# Side-chain substitutions in a nanobody against a DUF2894 protein

A site that mixes nonpolar and charged side chains poses a chemical problem: a binder must cover the nonpolar surface without leaving nearby charges deprived of both water and partners. The helices and loops examined here, on the DUF2894 domain-containing protein of Lysobacter pythonis, formed such a site. All structures and binding outcomes were computed, and none was measured in an assay.

Target sequence: MAVDPPGPTSQLLAALRGEMVRKVERTGNPRKAGKARTVALGHDRQALRNELTEIARQADLADEGSQRMARRRMVRAMLLWEFGPELREHAEWRPMLEAITQALEGSPLHLAAFSLLIDKLRKQD

Starting nanobody (VHH) sequence: QVQLVESGGGVVQAGGSLRLSCAASGSTSSILEMAWYRQAPGNVRRLVAAISYTGRYTNYEDSVRGRFTISRDNAENTVSLQMNSLKPEDTAIYYCNVKLFDASSGTLRESWGQGTQVTVSS

The two are predicted to dock like this:
């Protein structure tokens, strides 16, 4: 009995939420963890995908600086989608965005997930 | 660190009302979202309602929309859940939840309350 892996966007959202999601998944269904975050803010998942696609298309795959900027922009998009656009008004917004981006980049698994997502989004014409 | 204390649970007849309250203490300036979850026996814990840290955005599970109202007390980091038109299906342990940024470790974290029982009798 095989279970299909989640898509790249779902993988990165789970990675972003890793510490919060792990507590819920220990006691329950991964569907609950994903539904909980989506239902909490009620924002359009398609809009998030569209924004991530735009970011991926603008990335220069030969330029490390451009790829780092793309990852930061993707984290920004996911945080604002998850917690609402007013998160930018939080006093710790800039340090938060930087710290979370660096934590994800410091994990080979999550860094590979970014690369996979960018590749997949660029191939969707 | 943030600690959460729920109150207001109890036994109520169908059609009745109940108000849950959750007081947050500690490093509350780092809170990004406050929420209520519930867990019925034999089931997974599910989101009921959430409110953004500014209080401007709320969201609800479909089964409670129009009956439950989440609100935030601007005097303290207290989140409340007003539950009206209660049904036996609402019987569950209700948990307060916050999502927060921990600046000292640079990570996102959750904190959970101990849970408060709500029982709706026919």

Residues were numbered sequentially along each chain, not by an antibody scheme. Each variant was compared with the parent sequence, meaning the best design up to that point.

1. L108S replaced a CDR3 leucine that lay against target Met20, Phe83 and Ile100. The model estimated that this substitution greatly diminished binding. No reliable bound arrangement emerged, but serine was probably too small and polar to cover that nonpolar patch. Leu108 was retained.

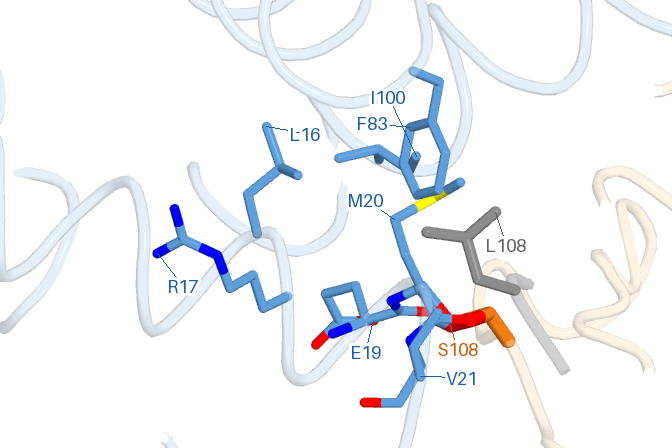
L108S near target Leu16, Met20, Phe83 and Ile100, with the old side chain in gray, the new one in orange and target residues in blue. Dashes in these pictures mark polar contacts in a single prediction; the discussion ignores those that don't recur across predictions.

2. Y53F removed the hydroxyl from a CDR2 tyrosine that rested on target His90 and hydrogen-bonded to the backbone of Glu86 and His90. With Y53F in place, the binder was predicted to bind better. The new ring contacted target Glu86, Leu87, Glu89 and His90, suggesting that broader packing outweighed hydrogen bonds whose partners first had to shed water. This variant became the parent sequence.

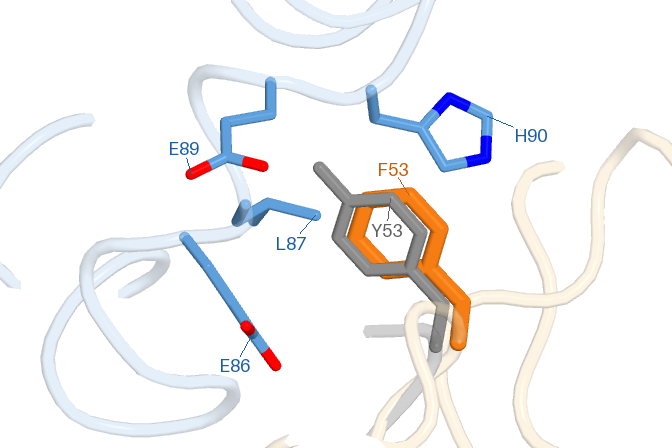
Y53F beside target Glu86, Leu87, Glu89 and His90.

3. S29L+S105T changed a CDR1 serine whose backbone hydrogen-bonded to target His90 and a CDR3 serine that grazed target Ala103. Engagement with the target was expected to be roughly preserved. Neither new residue held a consistent contact, so the original interactions may have contributed little. The pair was not carried forward.

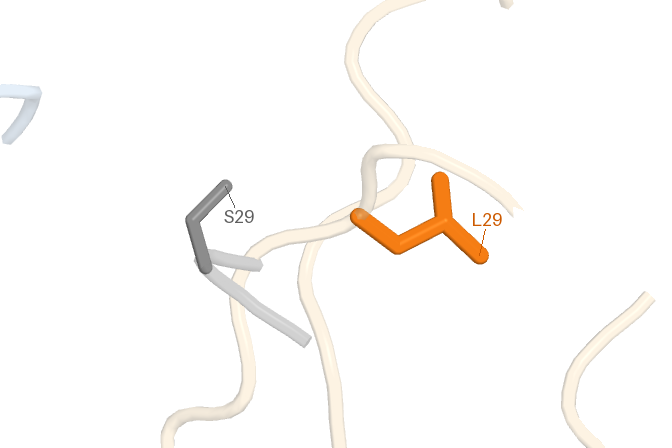
S29L, with the parent binder superimposed on the variant's pose and no target residue near enough to be drawn.

4. L32F+S52A altered a CDR1 leucine nestled among target Phe83, Leu87, His90 and Met96, and a CDR2 serine hydrogen-bonded to target Glu86. Per the model, the pair probably impaired recognition. The binder shifted: its Phe32 kept the leucine's partners except His90, while Ala52 only brushed target Phe83 and Glu86. Binder Tyr57 gained target Pro85, but binder Phe53 lost its packing against Glu86 and Leu87. Either the added bulk or the missing hydrogen bond could have been responsible, and both substitutions were discarded.

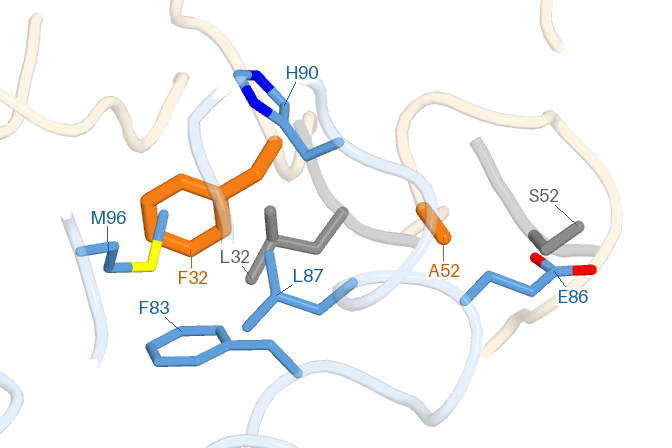
L32F+S52A among target Phe83, Glu86, Leu87, His90 and Met96.

5. F53H+T54E replaced the CDR2 ring lying on target Glu86, Leu87, Glu89 and His90, along with the adjacent threonine, which touched and hydrogen-bonded to Glu86. Predicted binding went down. The complex could not be modelled with confidence, although a new carboxylate might have been repelled by the target's glutamates, and histidine offered a more polar ring. The parent sequence stood.

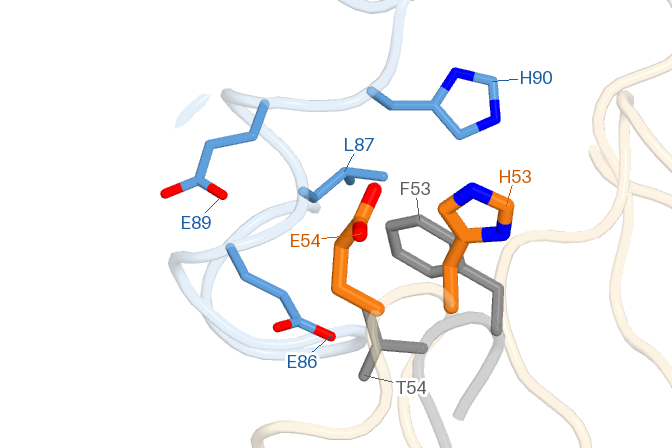
F53H+T54E near target Glu86, Leu87, Glu89 and His90.

6. F53A+R56H exchanged the same ring and a CDR2 arginine that formed salt bridges with target Glu86 and Glu89. The model estimated a large loss of binding. It gave no dependable structure, but alanine lacked the ring's surface, and a mostly neutral histidine was unlikely to sustain the salt bridges. The two effects could not be separated, and neither substitution was kept.

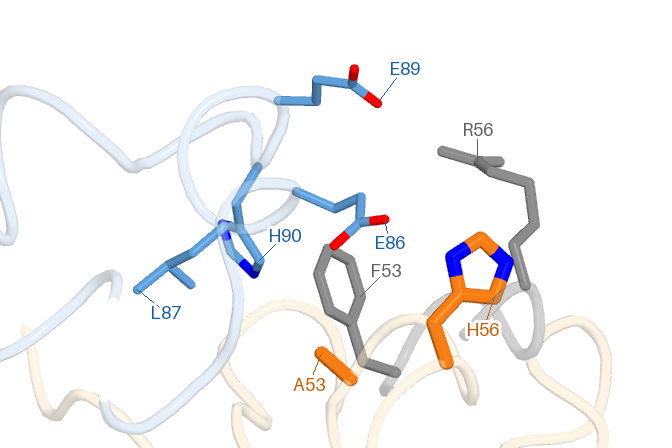
F53A+R56H near target Glu86, Leu87, Glu89 and His90.

7. F53H+G106L again changed that CDR2 ring, this time with a CDR3 glycine that lightly touched target Ala99, Ile100 and Ala103. With both in place, the binder was predicted to bind far worse, and the pair was dropped. Its placement on the target was uncertain. Histidine was shared with variant 5, which cast suspicion on it, although leucine might also have crowded the target or restricted a loop shape that glycine allowed.

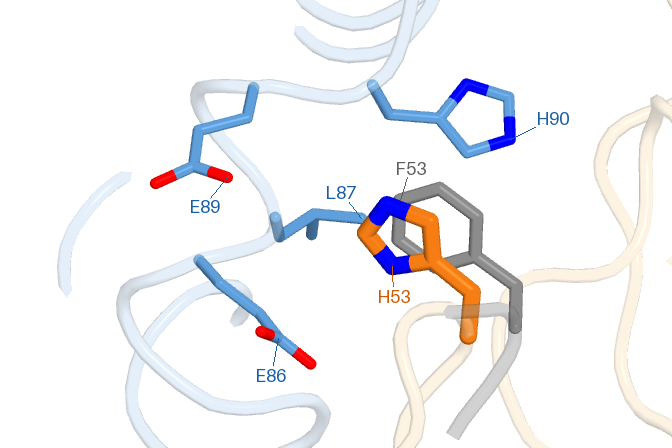
F53H beside target Glu86, Leu87, Glu89 and His90.

8. L32Y+F101M replaced the CDR1 leucine contacting target Phe83, Leu87, His90 and Met96, and a CDR3 phenylalanine covering target Met96, Ala99 and Ile100. Engagement was expected to be severely impaired, so the parent sequence was retained. New contacts could not be assigned reliably. Together with variant 4, the result hinted that aromatic rings fitted poorly at binder position 32, but losing the ring at 101 could also have explained it.

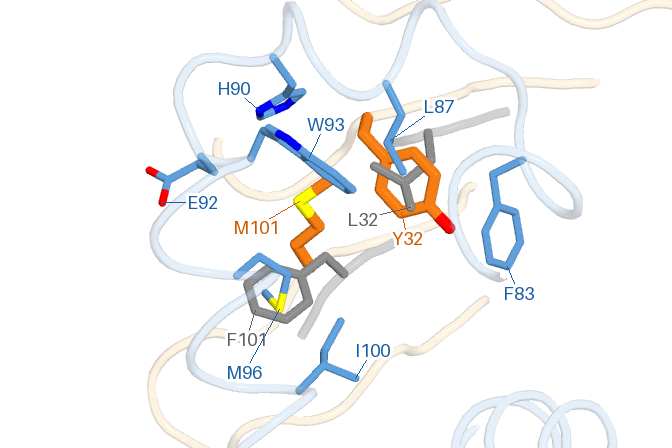
L32Y+F101M among target Phe83, Leu87, His90, Met96 and Ile100.

9. T54H+F101W changed the threonine hydrogen-bonded to target Glu86 and the phenylalanine on target Met96, Ala99 and Ile100. Per the model, recognition probably remained about the same. Binder His54 hydrogen-bonded to target Glu89 and, through its backbone, to Glu86, while Trp101 added target Glu92 to the old ring's partners. The binder also shifted, gaining contacts from its Ser52 and Phe53 to target Glu86, but parting Phe53 from target Glu89 and bringing its Glu33 near target Glu82. Gains and penalties may have cancelled, and the pair was not adopted.

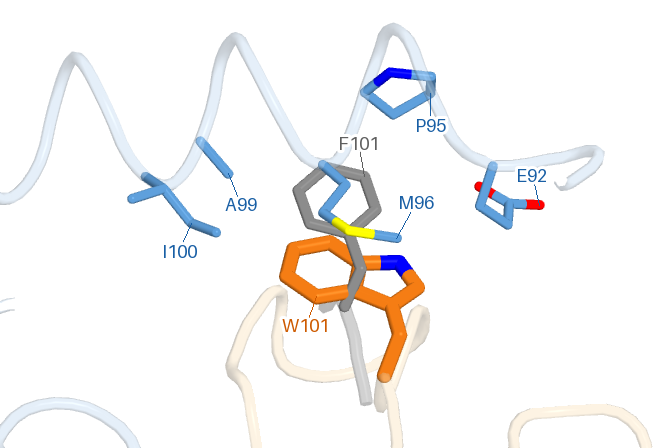
F101W beside target Glu92, Pro95, Met96, Ala99 and Ile100.

10. F53T put a short, branched residue in place of the ring on target Glu86, Leu87, Glu89 and His90. Computed binding fell sharply. No trustworthy complex was obtained, but this substitution isolated position 53 and suggested that threonine could not replace the broad aromatic surface. Phe53 stayed.

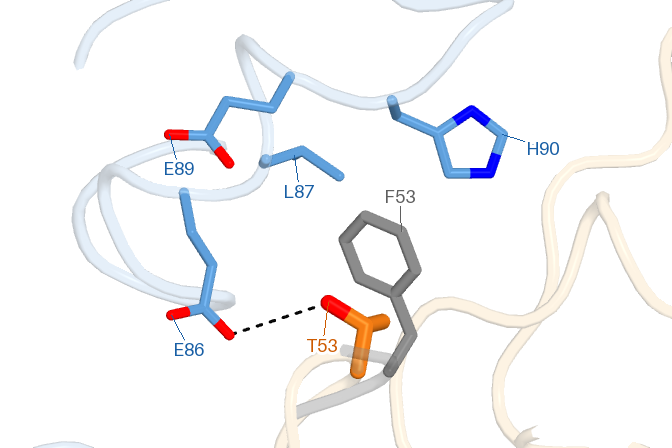
F53T beside target Glu86, Leu87, Glu89 and His90.

11. E33P+G106K replaced a CDR1 glutamate lying against target Phe83 and the CDR3 glycine at the edge of target Ala99, Ile100 and Ala103. The model estimated that the pair boosted binding. Binder Pro33 stayed on Phe83, and Lys106 only skimmed target Ala99. A shift brought binder Leu47 onto target Val39, and binder Ala50 onto Val39 and Leu41. It also broke the contacts of binder Ser29, Leu32 and Phe53 with target His90, Phe83 and Glu89, respectively. Removing a charge from beside a nonpolar ring plausibly helped, though neither substitution was tested alone. This variant became the parent sequence.

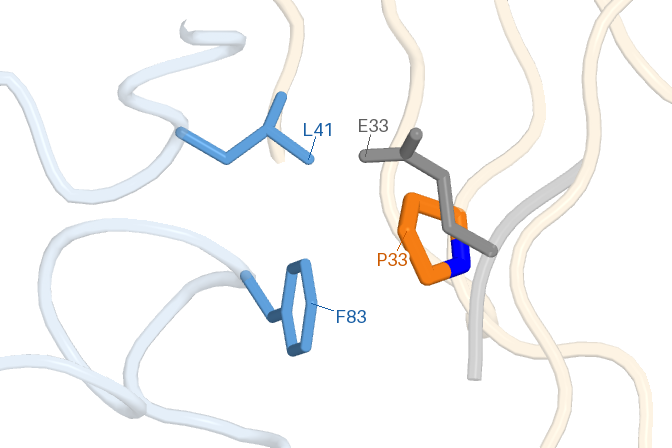
E33P near target Leu41 and Phe83.

12. N59R+A103E altered a CDR2 asparagine that hydrogen-bonded to the backbone of target Val39 and touched His43, and a CDR3 alanine resting on target Glu92. With these substitutions, the binder was predicted to bind much worse. Its position was unresolved, but arginine may have been too long to fit against the target loop, and the new glutamate may have been repelled by Glu92. Neither was carried forward.

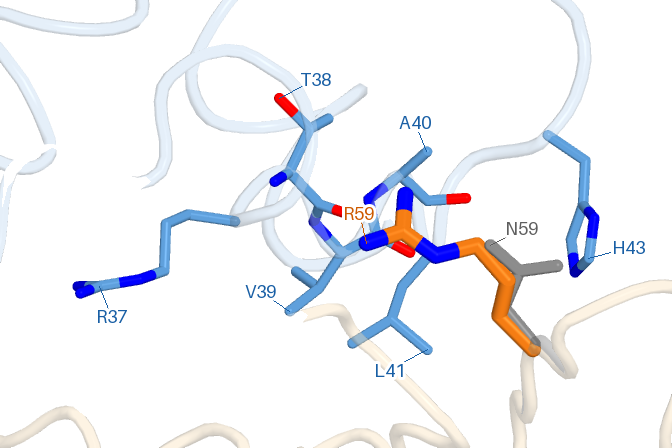
N59R superimposed on the parent's pose, near target Arg37, Val39, Leu41 and His43.

13. F53E replaced the phenylalanine that now lay on target Glu86 and His90 and hydrogen-bonded through its backbone to Glu86. Engagement was expected to be impaired. The binder adopted a different pose, in which its Glu53 hydrogen-bonded to the backbone of target His90 but sat against the like-charged Glu89. Repulsion and lost aromatic packing probably outweighed that bond, and Phe53 was retained.

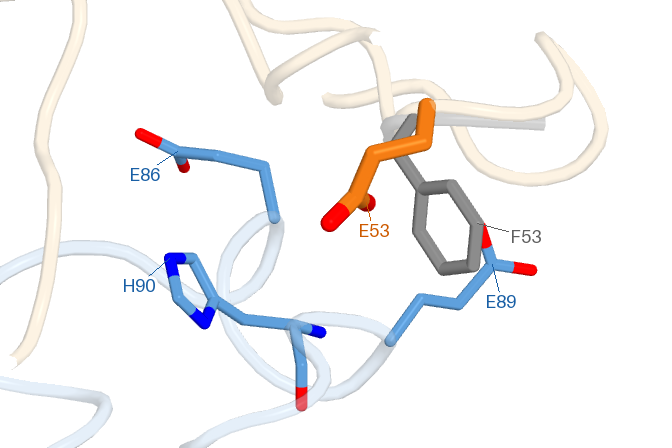
F53E near target Glu86, Glu89 and His90, with the parent binder superimposed on the variant's pose.

14. Y57I+F101S exchanged a CDR2 tyrosine spanning target Leu41, Pro85 and Glu86, and the CDR3 phenylalanine now on target Glu92, Pro95 and Met96. Per the model, recognition was probably much weaker, and the parent sequence was kept. No bound geometry was credible enough to interpret. Loss of aromatic packing was a likely cause, although each ring's share remained unknown.

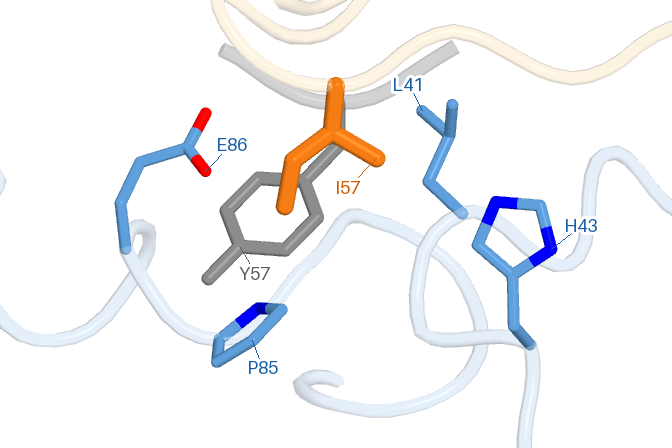
Y57I superimposed on the parent's pose, near target Leu41, His43, Pro85 and Glu86.

15. P33A+A103S changed the CDR1 proline on target Phe83 and the CDR3 alanine on target Glu92. Predicted binding went up. Binder Ala33 remained against Phe83, while Ser103 made only marginal contact with Glu92. The backbones of binder Ser29 and Ile31 gained hydrogen bonds to target His90, and binder Leu32 returned to Phe83. Releasing proline's backbone constraint may have let CDR1 settle, but a contribution from the serine could not be excluded. Both substitutions were kept.

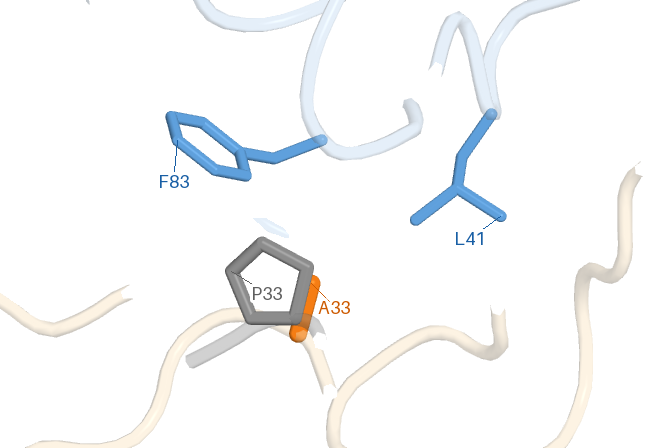
P33A near target Leu41 and Phe83.

Variant 15 was the best design overall. It differed from the start by E33A+Y53F+A103S+G106K, had a confidently modelled interface, and was predicted to bind far better than the starting nanobody.

Final sequence: QVQLVESGGGVVQAGGSLRLSCAASGSTSSILAMAWYRQAPGNVRRLVAAISFTGRYTNYEDSVRGRFTISRDNAENTVSLQMNSLKPEDTAIYYCNVKLFDSSSKTLRESWGQGTQVTVSS

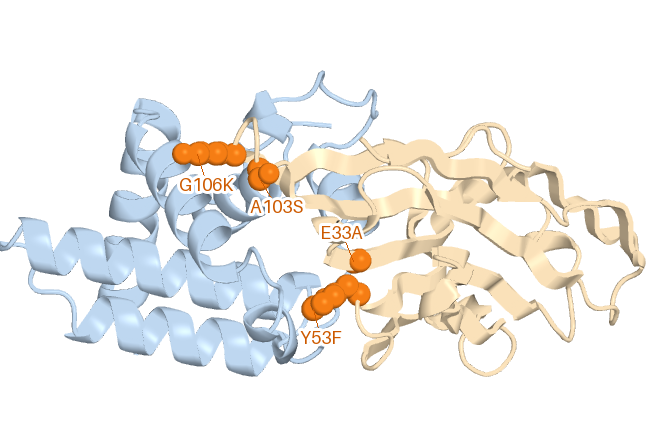
The whole final complex, with the target in pale blue, the binder in pale orange and side chains that differ from the start as orange spheres.

Overall, the predictions favored nonpolar cover for the target surface around Phe83, Leu87, Met96 and Ile100, supplied by leucines at binder positions 32 and 108 and an aromatic ring at 101. At binder position 53, against target Glu86 and His90, single substitutions favored phenylalanine over tyrosine, threonine and glutamate. Alanine at binder position 33, serine at 103 and lysine at 106 were favored only as members of pairs.

The preferred designs also gave the target's acidic residues polar partners: binder Ser52 and Thr54 hydrogen-bonded to target Glu86, and binder Arg56 paired with Glu86 and Glu89. Binder Tyr57 and Asn59 supplied a ring and a compact hydrogen-bonding group to the target loop from Val39 to His43.

The predictions argued most directly against small polar residues at binder positions 53 and 108, and against an acid at 53. On the weaker evidence of paired substitutions, they also disfavored aromatic bulk at binder position 32, acids at 54 or 103 facing target glutamates, arginine at 59, and loss of the charge at 56 or the rings at 57 and 101.